Student: The target is a protein from Bradyrhizobium with a carboxymuconolactone decarboxylase-like domain, and the binder is a nanobody.

Target sequence: MRVEPLIPPYSAHVQAELDLLPKSWLPPFQHYGLLGRDPRLLRAYRLGSVAYLDPGHITLRQREVFLLRVTGRCQNGFEWTLRVHYFADDAGVTEAQLHASVHGSADDACWESGDRILIRLADELHDTATIGDALWDDMRPVFTDEAVLQLILLAGHYRTNAYISKGLRVPVESRVKRPFPVPL

Starting nanobody: DVQLVESGGGLVQAGGSLRLSCAASGFNFGFSSLYWGRQAPGKGREWVSGIRPLLGTTAYASSVKGRFTISRDNAKNTLYLQMNNLKPEDTALYYCVKQGPETNRLGYIDLDYDYWGQGTQVTVSS

Backbone model:
Amino acid sequence: MRVEPLIPPYSAHVQAELDLLPKSWLPPFQHYGLLGRDPRLLRAYRLGSVAYLDPGHITLRQREVFLLRVTGRCQNGFEWTLRVHYFADDAGVTEAQLHASVHGSADDACWESGDRILIRLADELHDTATIGDALWDDMRPVFTDEAVLQLILLAGHYRTNAYISKGLRVPVESRVKRPFPVPL
Amino acid sequence: DVQLVESGGGLVQAGGSLRLSCAASGFNFGFSSLYWGRQAPGKGREWVSGIRPLLGTTAYASSVKGRFTISRDNAKNTLYLQMNNLKPEDTALYYCVKQGPETNRLGYIDLDYDYWGQGTQVTVSS
Repeated sequence: MRVEPLIPPYSAHVQAELDLLPKSWLPPFQHYGLLGRDPRLLRAYRLGSVAYLDPGHITLRQREVFLLRVTGRCQNGFEWTLRVHYFADDAGVTEAQLHASVHGSADDACWESGDRILIRLADELHDTATIGDALWDDMRPVFTDEAVLQLILLAGHYRTNAYISKGLRVPVESRVKRPFPVPL
Repeated sequence: DVQLVESGGGLVQAGGSLRLSCAASGFNFGFSSLYWGRQAPGKGREWVSGIRPLLGTTAYASSVKGRFTISRDNAKNTLYLQMNNLKPEDTALYYCVKQGPETNRLGYIDLDYDYWGQGTQVTVSS
């Protein structure tokens, strides 16, 4: 790890921010220990996670399919394995879809009809930082304006997550059980 | 295995109050949208009140708004419904429900993917 994380016991400010995390994320994931070196950075990052994950504009399945692709395109095994650990079963994501989120494309037969637009969006944001006109036209009847904003903010937040975890060499959390998939 | 166990029902006079509890296990409680549903005799299932995870946004059916309060305790994996100023038309079997992955809004019942508890009876006498 290129930056040393804080370890318990934490300062009062750091502990207060960590106490606002969902209880199932405790002990805190390693990247929160890095961000805790400046409690203002920790606070800003935590608020982004809480605010963007469930303001109610997309379904759990839509969110997790999208985030599996966002993290998969970044080769972000740290976050991808956390998404799978906490959410993949509840979101109804199959083993084939897990593999395709990293190594496949929007055209793979394993995707359900509503999944493909999310894979396309993650890919275009990853490759170009924008949304092409054809995709935009396909998105308009499917998503509200607020859903589009949530998806964009999620893509950016989890790209920042990839910069932290990959850029600073944060190891995969020991609690996860499914490994980041290798090529077939 | 999702488990939802409701308690706190009973017989109460009109104008009275009850507090329902739901003990939950077998899923990530702190990340789940939860709601109370009810079924009156001879009626279909009705959505009553729901609460989202994380930010904790709540919503209520118009028939109960201002009288019922939903809350959750993520440390205890417990969902609550405080019911005040009860009316005979509130008589029903009340269910704790985990919202499934195919809905994004409070106020909707998904009979295929939502998980329902066994229910607790609330009877409001006139």

Where does the nanobody sit?

Tutor: On a patch of helices and loops. Its CDR1 meets target S24, W25, Y86 and F87, CDR2 lies along V50 to D54, and CDR3 follows H57 to R61. Numbering is sequential along each chain, with no antibody scheme. All structures and binding effects here are computed, not measured.

Student: Every swap is in the nanobody, and each round starts from the parent, the best design so far. Take F31G+R52P. F31 in CDR1 rests against target S24, W25, Y86 and F87, and R52 in CDR2 forms a salt bridge with target D54. Is predicted binding stronger or weaker?

Tutor: Far weaker, with no reliable placement on the target. Glycine probably leaves the aromatic patch uncovered, while proline gives up the charge pair. Either could be responsible.

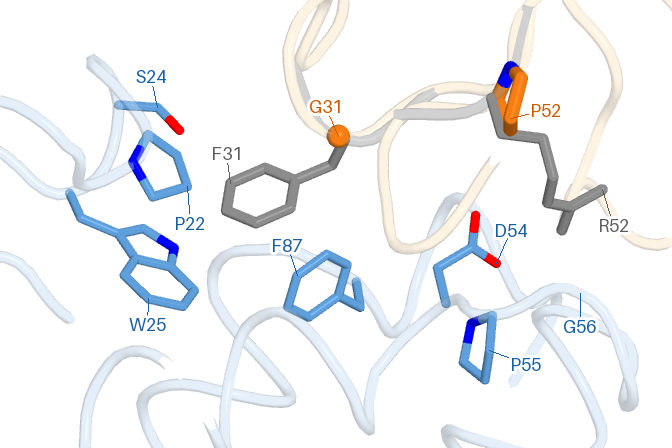
F31G+R52P laid onto the parent's pose near target W25, F87 and D54, with old side chains gray, new ones orange and target residues blue. Only one of the repeated predictions is pictured each time, with dashes for its possible hydrogen bonds; only those that persist from model to model count as bonds in the text.

Student: Would F31L+K98T be a step backward? F31 covers that aromatic patch, and K98 in CDR3 only grazes target D90.

Tutor: Yes, predicted binding worsens greatly, and the docking becomes uncertain. Leucine is still hydrophobic, and threonine removes a positive charge near an acid, but this pair cannot tell us which swap matters.

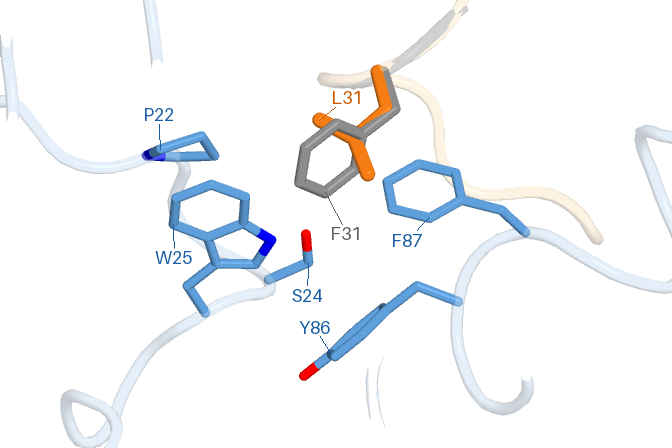
F31L laid onto the parent's pose beside target W25, Y86 and F87.

Student: L55 in CDR2 leans on target V50, and R105 in CDR3 brushes target G56. What does L55F+R105L do to binding?

Tutor: It is predicted to weaken it sharply, leaving no trustworthy pose. The ring may be too bulky beside V50, or the arginine may matter more than its faint contact suggests.

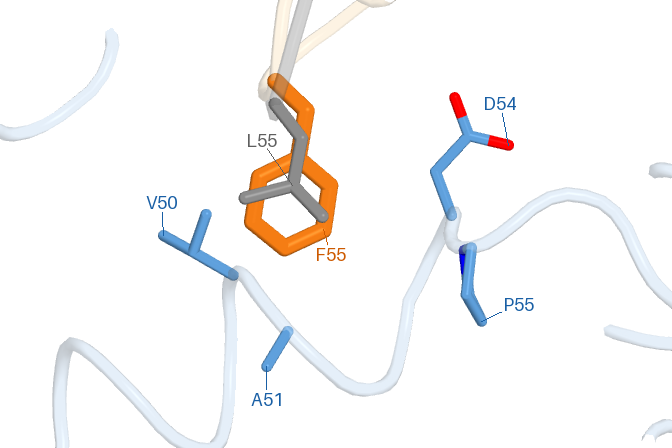
L55F beside target V50, A51, D54 and P55.

Student: Does R52Y alone, replacing the partner of target D54, make a better or a worse binder?

Tutor: A worse one, by prediction, and its position is unclear. Tyrosine can donate a hydrogen bond but has no positive charge, so the lost salt bridge is the likely cause.

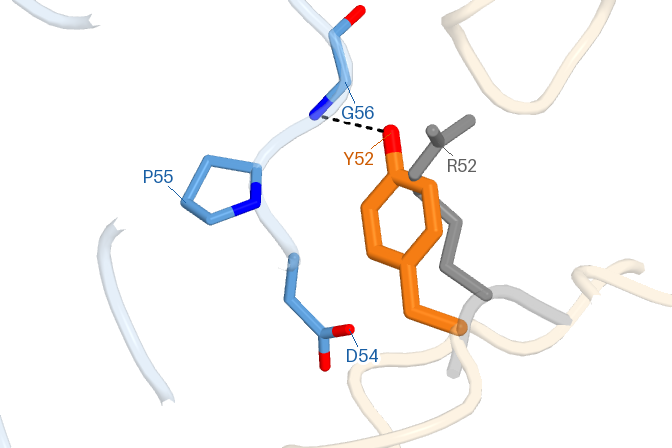
R52Y beside target D54, P55 and G56.

Student: S33 in CDR1 just reaches target D54. N104 in CDR3 lies against target H57, I58 and T59 and hydrogen-bonds to the H57 backbone. I wonder whether S33L+N104D makes a weaker binder.

Tutor: Yes, it is expected to be weaker, with no dependable pose. Aspartate lacks asparagine's hydrogen-bond donor, and leucine puts greasy bulk near an acid; both are plausible costs.

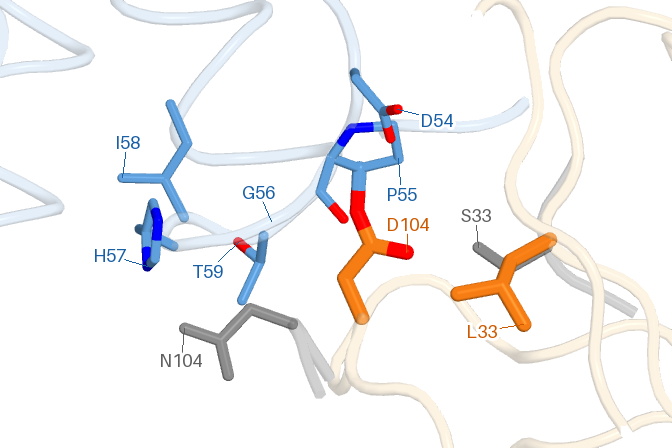
S33L+N104D near target D54, H57, I58 and T59.

Student: E102 in CDR3 skims target T59 and R61. Is E102S a stronger binder than the parent?

Tutor: No, it is predicted to be about equivalent. Serine keeps only a faint touch on T59, which suggests the glutamate contributes little overall.

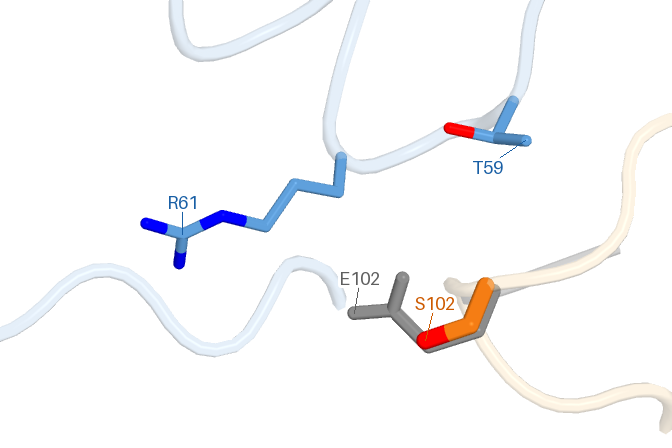
E102S beside target T59 and R61.

Student: F31L+R52K changes the residue on the target's aromatic patch and the one paired with target D54. Which word fits, stronger or weaker?

Tutor: Weaker, by a wide predicted margin, and the model cannot place it with confidence. Lysine keeps the charge but lacks arginine's reach and forked tip, which might matter. Again, the leucine's share is unknown.

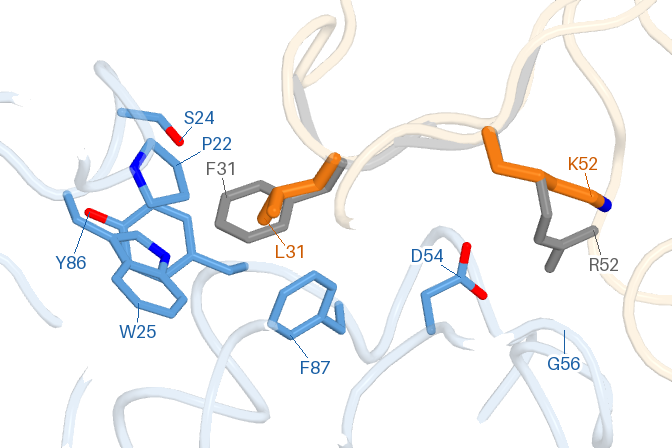
F31L+R52K laid onto the parent's pose near target W25, F87 and D54.

Student: N28 in CDR1 hydrogen-bonds to the backbone of target Y86. Would N28H be a setback?

Tutor: No, a predicted step forward, and it becomes the parent. Histidine bonds to the backbone of target H85 instead and packs against Y86, so its ring seems to add surface while keeping a polar link. Elsewhere, binder L54 reaches target W25, and binder P101 gains a backbone hydrogen bond to target T59.

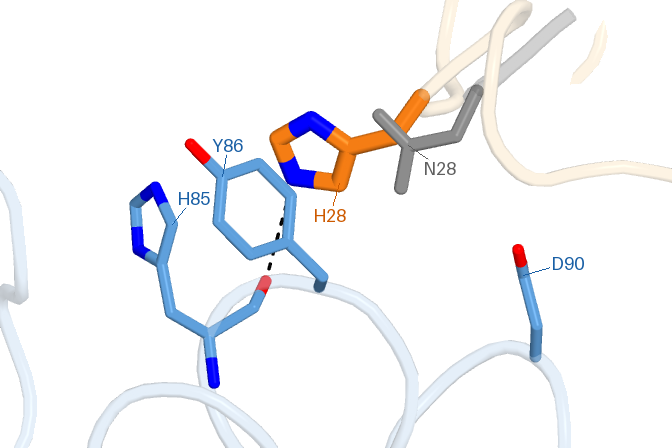
N28H beside target H85, Y86 and D90.

Student: F31 still sits on the aromatic patch, and N104 lies along target H57 to T59, now bonding to the G56 and H57 backbone. How does F31L+N104H affect binding?

Tutor: It strengthens predicted binding, so both swaps are carried forward. L31 keeps all of phenylalanine's partners and adds target P22. H104 lies along target G56 to T59 without those hydrogen bonds, and binder L54 loses target W25. Neither swap can be credited alone. Leucine evidently can fit at 31, so the earlier losses may reflect the accompanying swaps or the absence of H28.

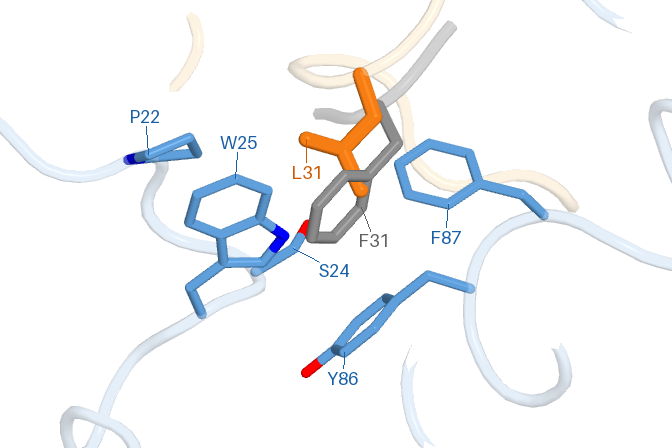
F31L beside target P22, S24, W25, Y86 and F87.

Student: L55 now touches target V50, A51 and P55. P101 in CDR3 nestles against target L60 and A91, with backbone hydrogen bonds to T59 and R61. Could you assess whether L55N+P101H is better or worse?

Tutor: Much worse in the prediction, with no settled pose. Asparagine puts a polar group on a nonpolar spot, and losing proline may loosen the loop that presents those backbone bonds.

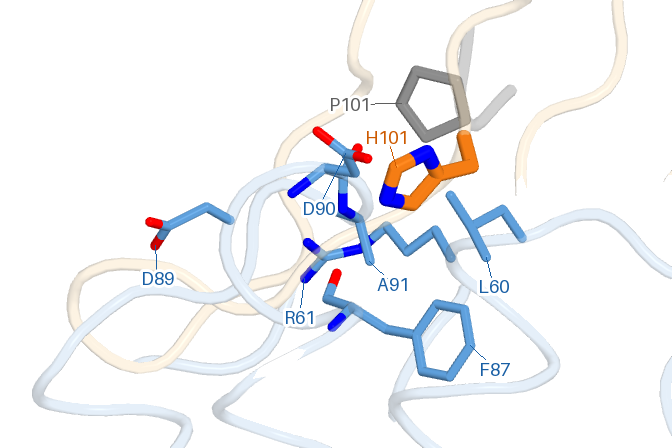
P101H laid onto the parent's pose near target L60, R61 and A91.

Student: P101H+R105S replaces that same proline and an arginine that only brushes target G56 and T144. Does it weaken the binder?

Tutor: Yes, severely, the model predicts, and no clear docking emerges. Since the arginine touches so little and P101H recurs, suspicion falls on losing proline, though that swap is not isolated.

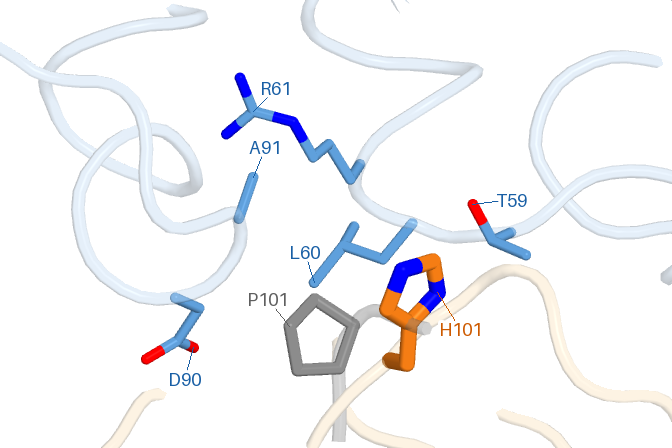
P101H laid onto the parent's pose near target T59, L60, R61 and A91.

Student: L31 covers target P22, S24, W25, Y86 and F87, while E102 sits near the like-charged target E112. Does L31S+E102L bind more strongly than the parent?

Tutor: No, it is predicted to be far weaker and cannot be reliably placed. Removing a repulsion ought to help, so I suspect that small, polar serine fails to cover the aromatic patch.

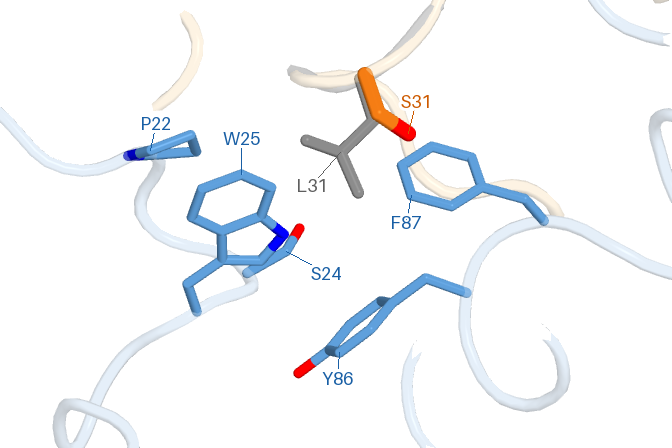
L31S laid onto the parent's pose beside target P22, W25, Y86 and F87.

Student: P101 holds the target backbone at T59 and R61, and H104 lines target G56 to T59. Pick a word for P101H+H104L: stronger or weaker?

Tutor: Far weaker, as modelled, with its pose in doubt. Besides the loss of proline, leucine offers no side-chain hydrogen bonds to that target loop, which could add to the cost.

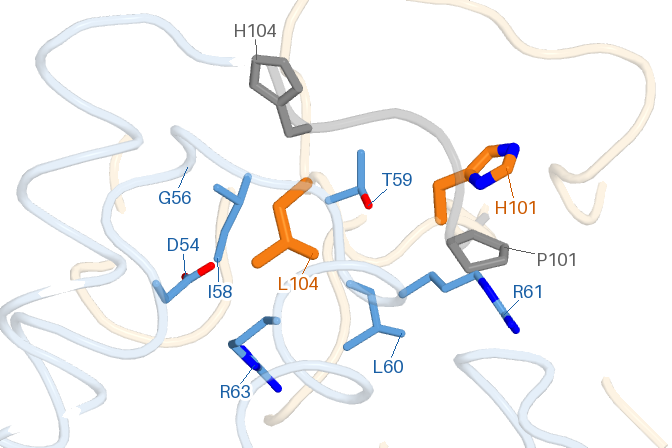
P101H+H104L laid onto the parent's pose near target G56, I58, T59 and R61.

Student: L54 in CDR2 rests on target P22 and L53, and P101 on target L60 and A91. Would L54M+P101I move things backward?

Tutor: Yes, predicted binding falls a long way, and no convincing complex forms. Both replacements are hydrophobic, so that alone seems insufficient. Isoleucine cannot restrain the backbone as proline's ring does.

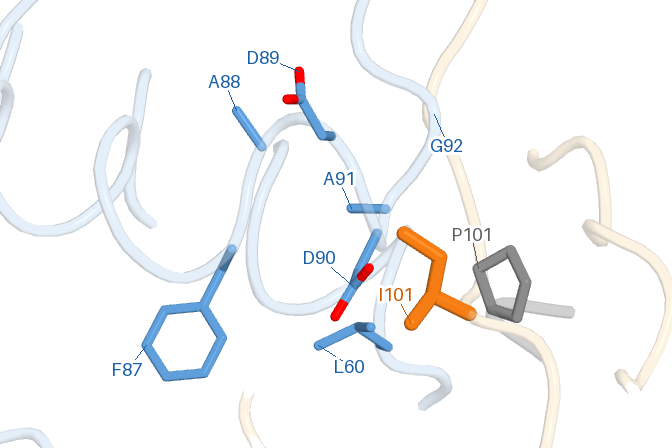
P101I laid onto the parent's pose near target L60, F87 and A91.

Student: S32 in CDR1 hardly reaches target D90, and E102 remains close to target E112. What does S32H+E102Y do?

Tutor: It greatly strengthens predicted binding and becomes the parent. H32 presses against target F87 and D90 and hydrogen-bonds to D90. Y102 lies against target R61 and hydrogen-bonds to E112, replacing a like-charge pairing. Binder H28 also gains target S24, while binder P101 loses target L60. Serine at 102 made little difference in an earlier parent, so the new contacts probably matter beyond removing the charge, but the two swaps' shares are unknown.

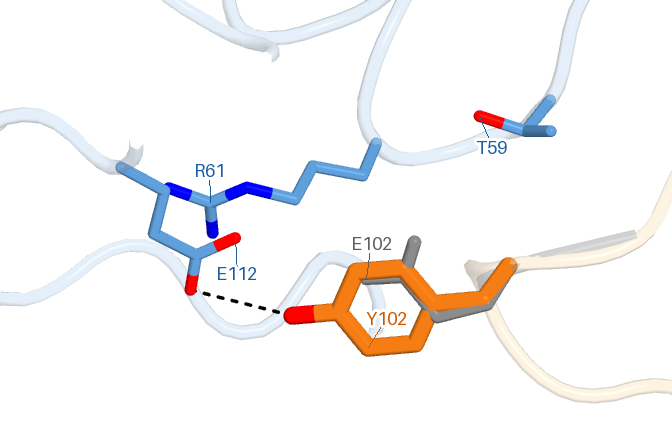
E102Y beside target T59, R61 and E112.

Student: L54 now touches target P22, V50 and L53, and P101 keeps its backbone bonds and its contact with target A91. Does L54Y+P101I give a better or a worse binder?

Tutor: A much worse one, the model says, without a credible pose. Tyrosine may crowd the leucine's spot, and the loss once more accompanies replacing proline.

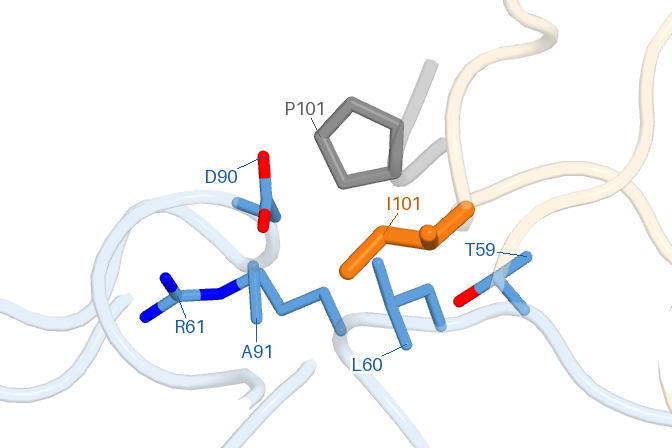
P101I laid onto the parent's pose near target T59, R61 and A91.

Student: L31 rests on target P22, W25, Y86 and F87. Might L31N alone make this a weaker binder?

Tutor: Yes, far weaker by prediction, and the placement is no longer reliable. Asparagine is close to leucine in size but polar, which points to a need for hydrophobic character here.

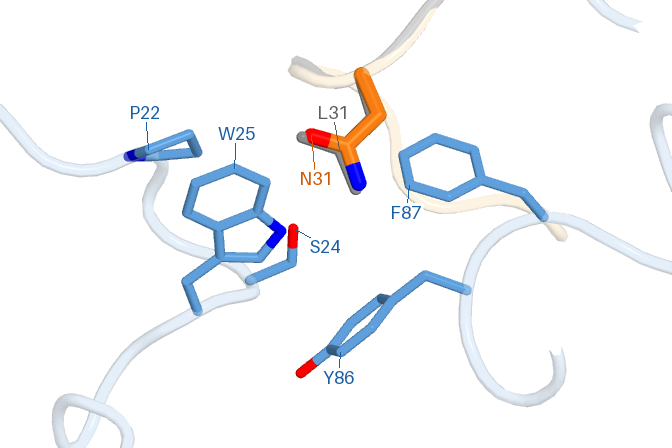
L31N laid onto the parent's pose beside target P22, W25, Y86 and F87.

Student: R52 pairs with target D54 and touches G56, and L54 sits against target P22, V50 and L53. Is R52Q+L54I stronger than the parent?

Tutor: No, it is predicted to be weaker. Q52 touches target D54 and P55 and bonds to the P55 backbone, but the salt bridge is gone. I54 keeps target L53 and adds contact and a backbone bond with D54, yet loses P22 and V50. Binder L55 trades target V50 for a backbone bond to D54, and binder P101 regains target L60. The new bonds apparently do not repay the lost charge pair and nonpolar packing.

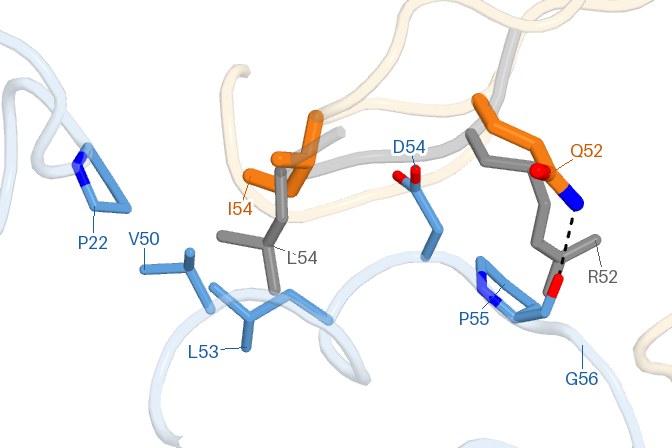
R52Q+L54I near target P22, V50, L53, D54 and P55.

Student: Which design comes out best overall?

Tutor: The one carrying N28H+F31L+S32H+E102Y+N104H. It has a confidently modelled interface and is predicted to bind far better than the start.

Final nanobody: DVQLVESGGGLVQAGGSLRLSCAASGFHFGLHSLYWGRQAPGKGREWVSGIRPLLGTTAYASSVKGRFTISRDNAKNTLYLQMNNLKPEDTALYYCVKQGPYTHRLGYIDLDYDYWGQGTQVTVSS

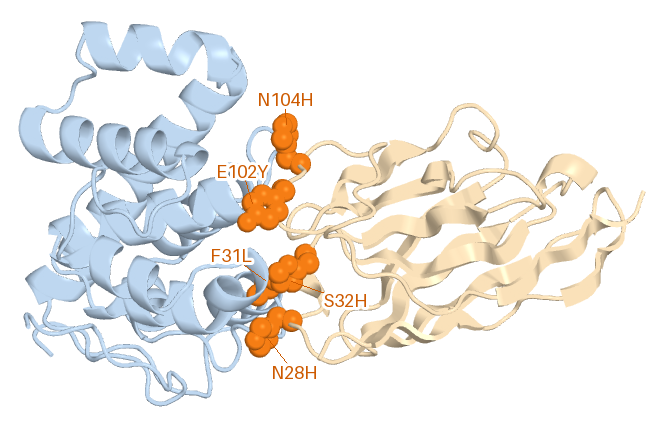
The whole final complex, with the target pale blue, the binder pale orange and side chains that differ from the start as orange spheres.

Student: So what does this target want from a binder?

Tutor: The predictions favor a hydrophobic side chain at binder position 31, leucine or phenylalanine, over target W25, Y86 and F87. In CDR2 they favor arginine at 52 for target D54, and leucines at 54 and 55 on the nonpolar surface around target V50. In CDR3 they favor proline at 101, bonded to the backbone of target T59 and R61, while K98 forms a salt bridge with target D90.

Around these, they favor rings that can both pack and hydrogen-bond: histidine at 28 by target Y86, histidine at 32 by D90, tyrosine at 102 by R61 and E112, and histidine at 104 along G56 to T59. Of those four, only H28 is shown to help alone.

They argue against tiny or polar residues at 31 and against giving up R52. Replacing P101, L54 or L55 also looks risky, although that evidence comes entirely from paired swaps.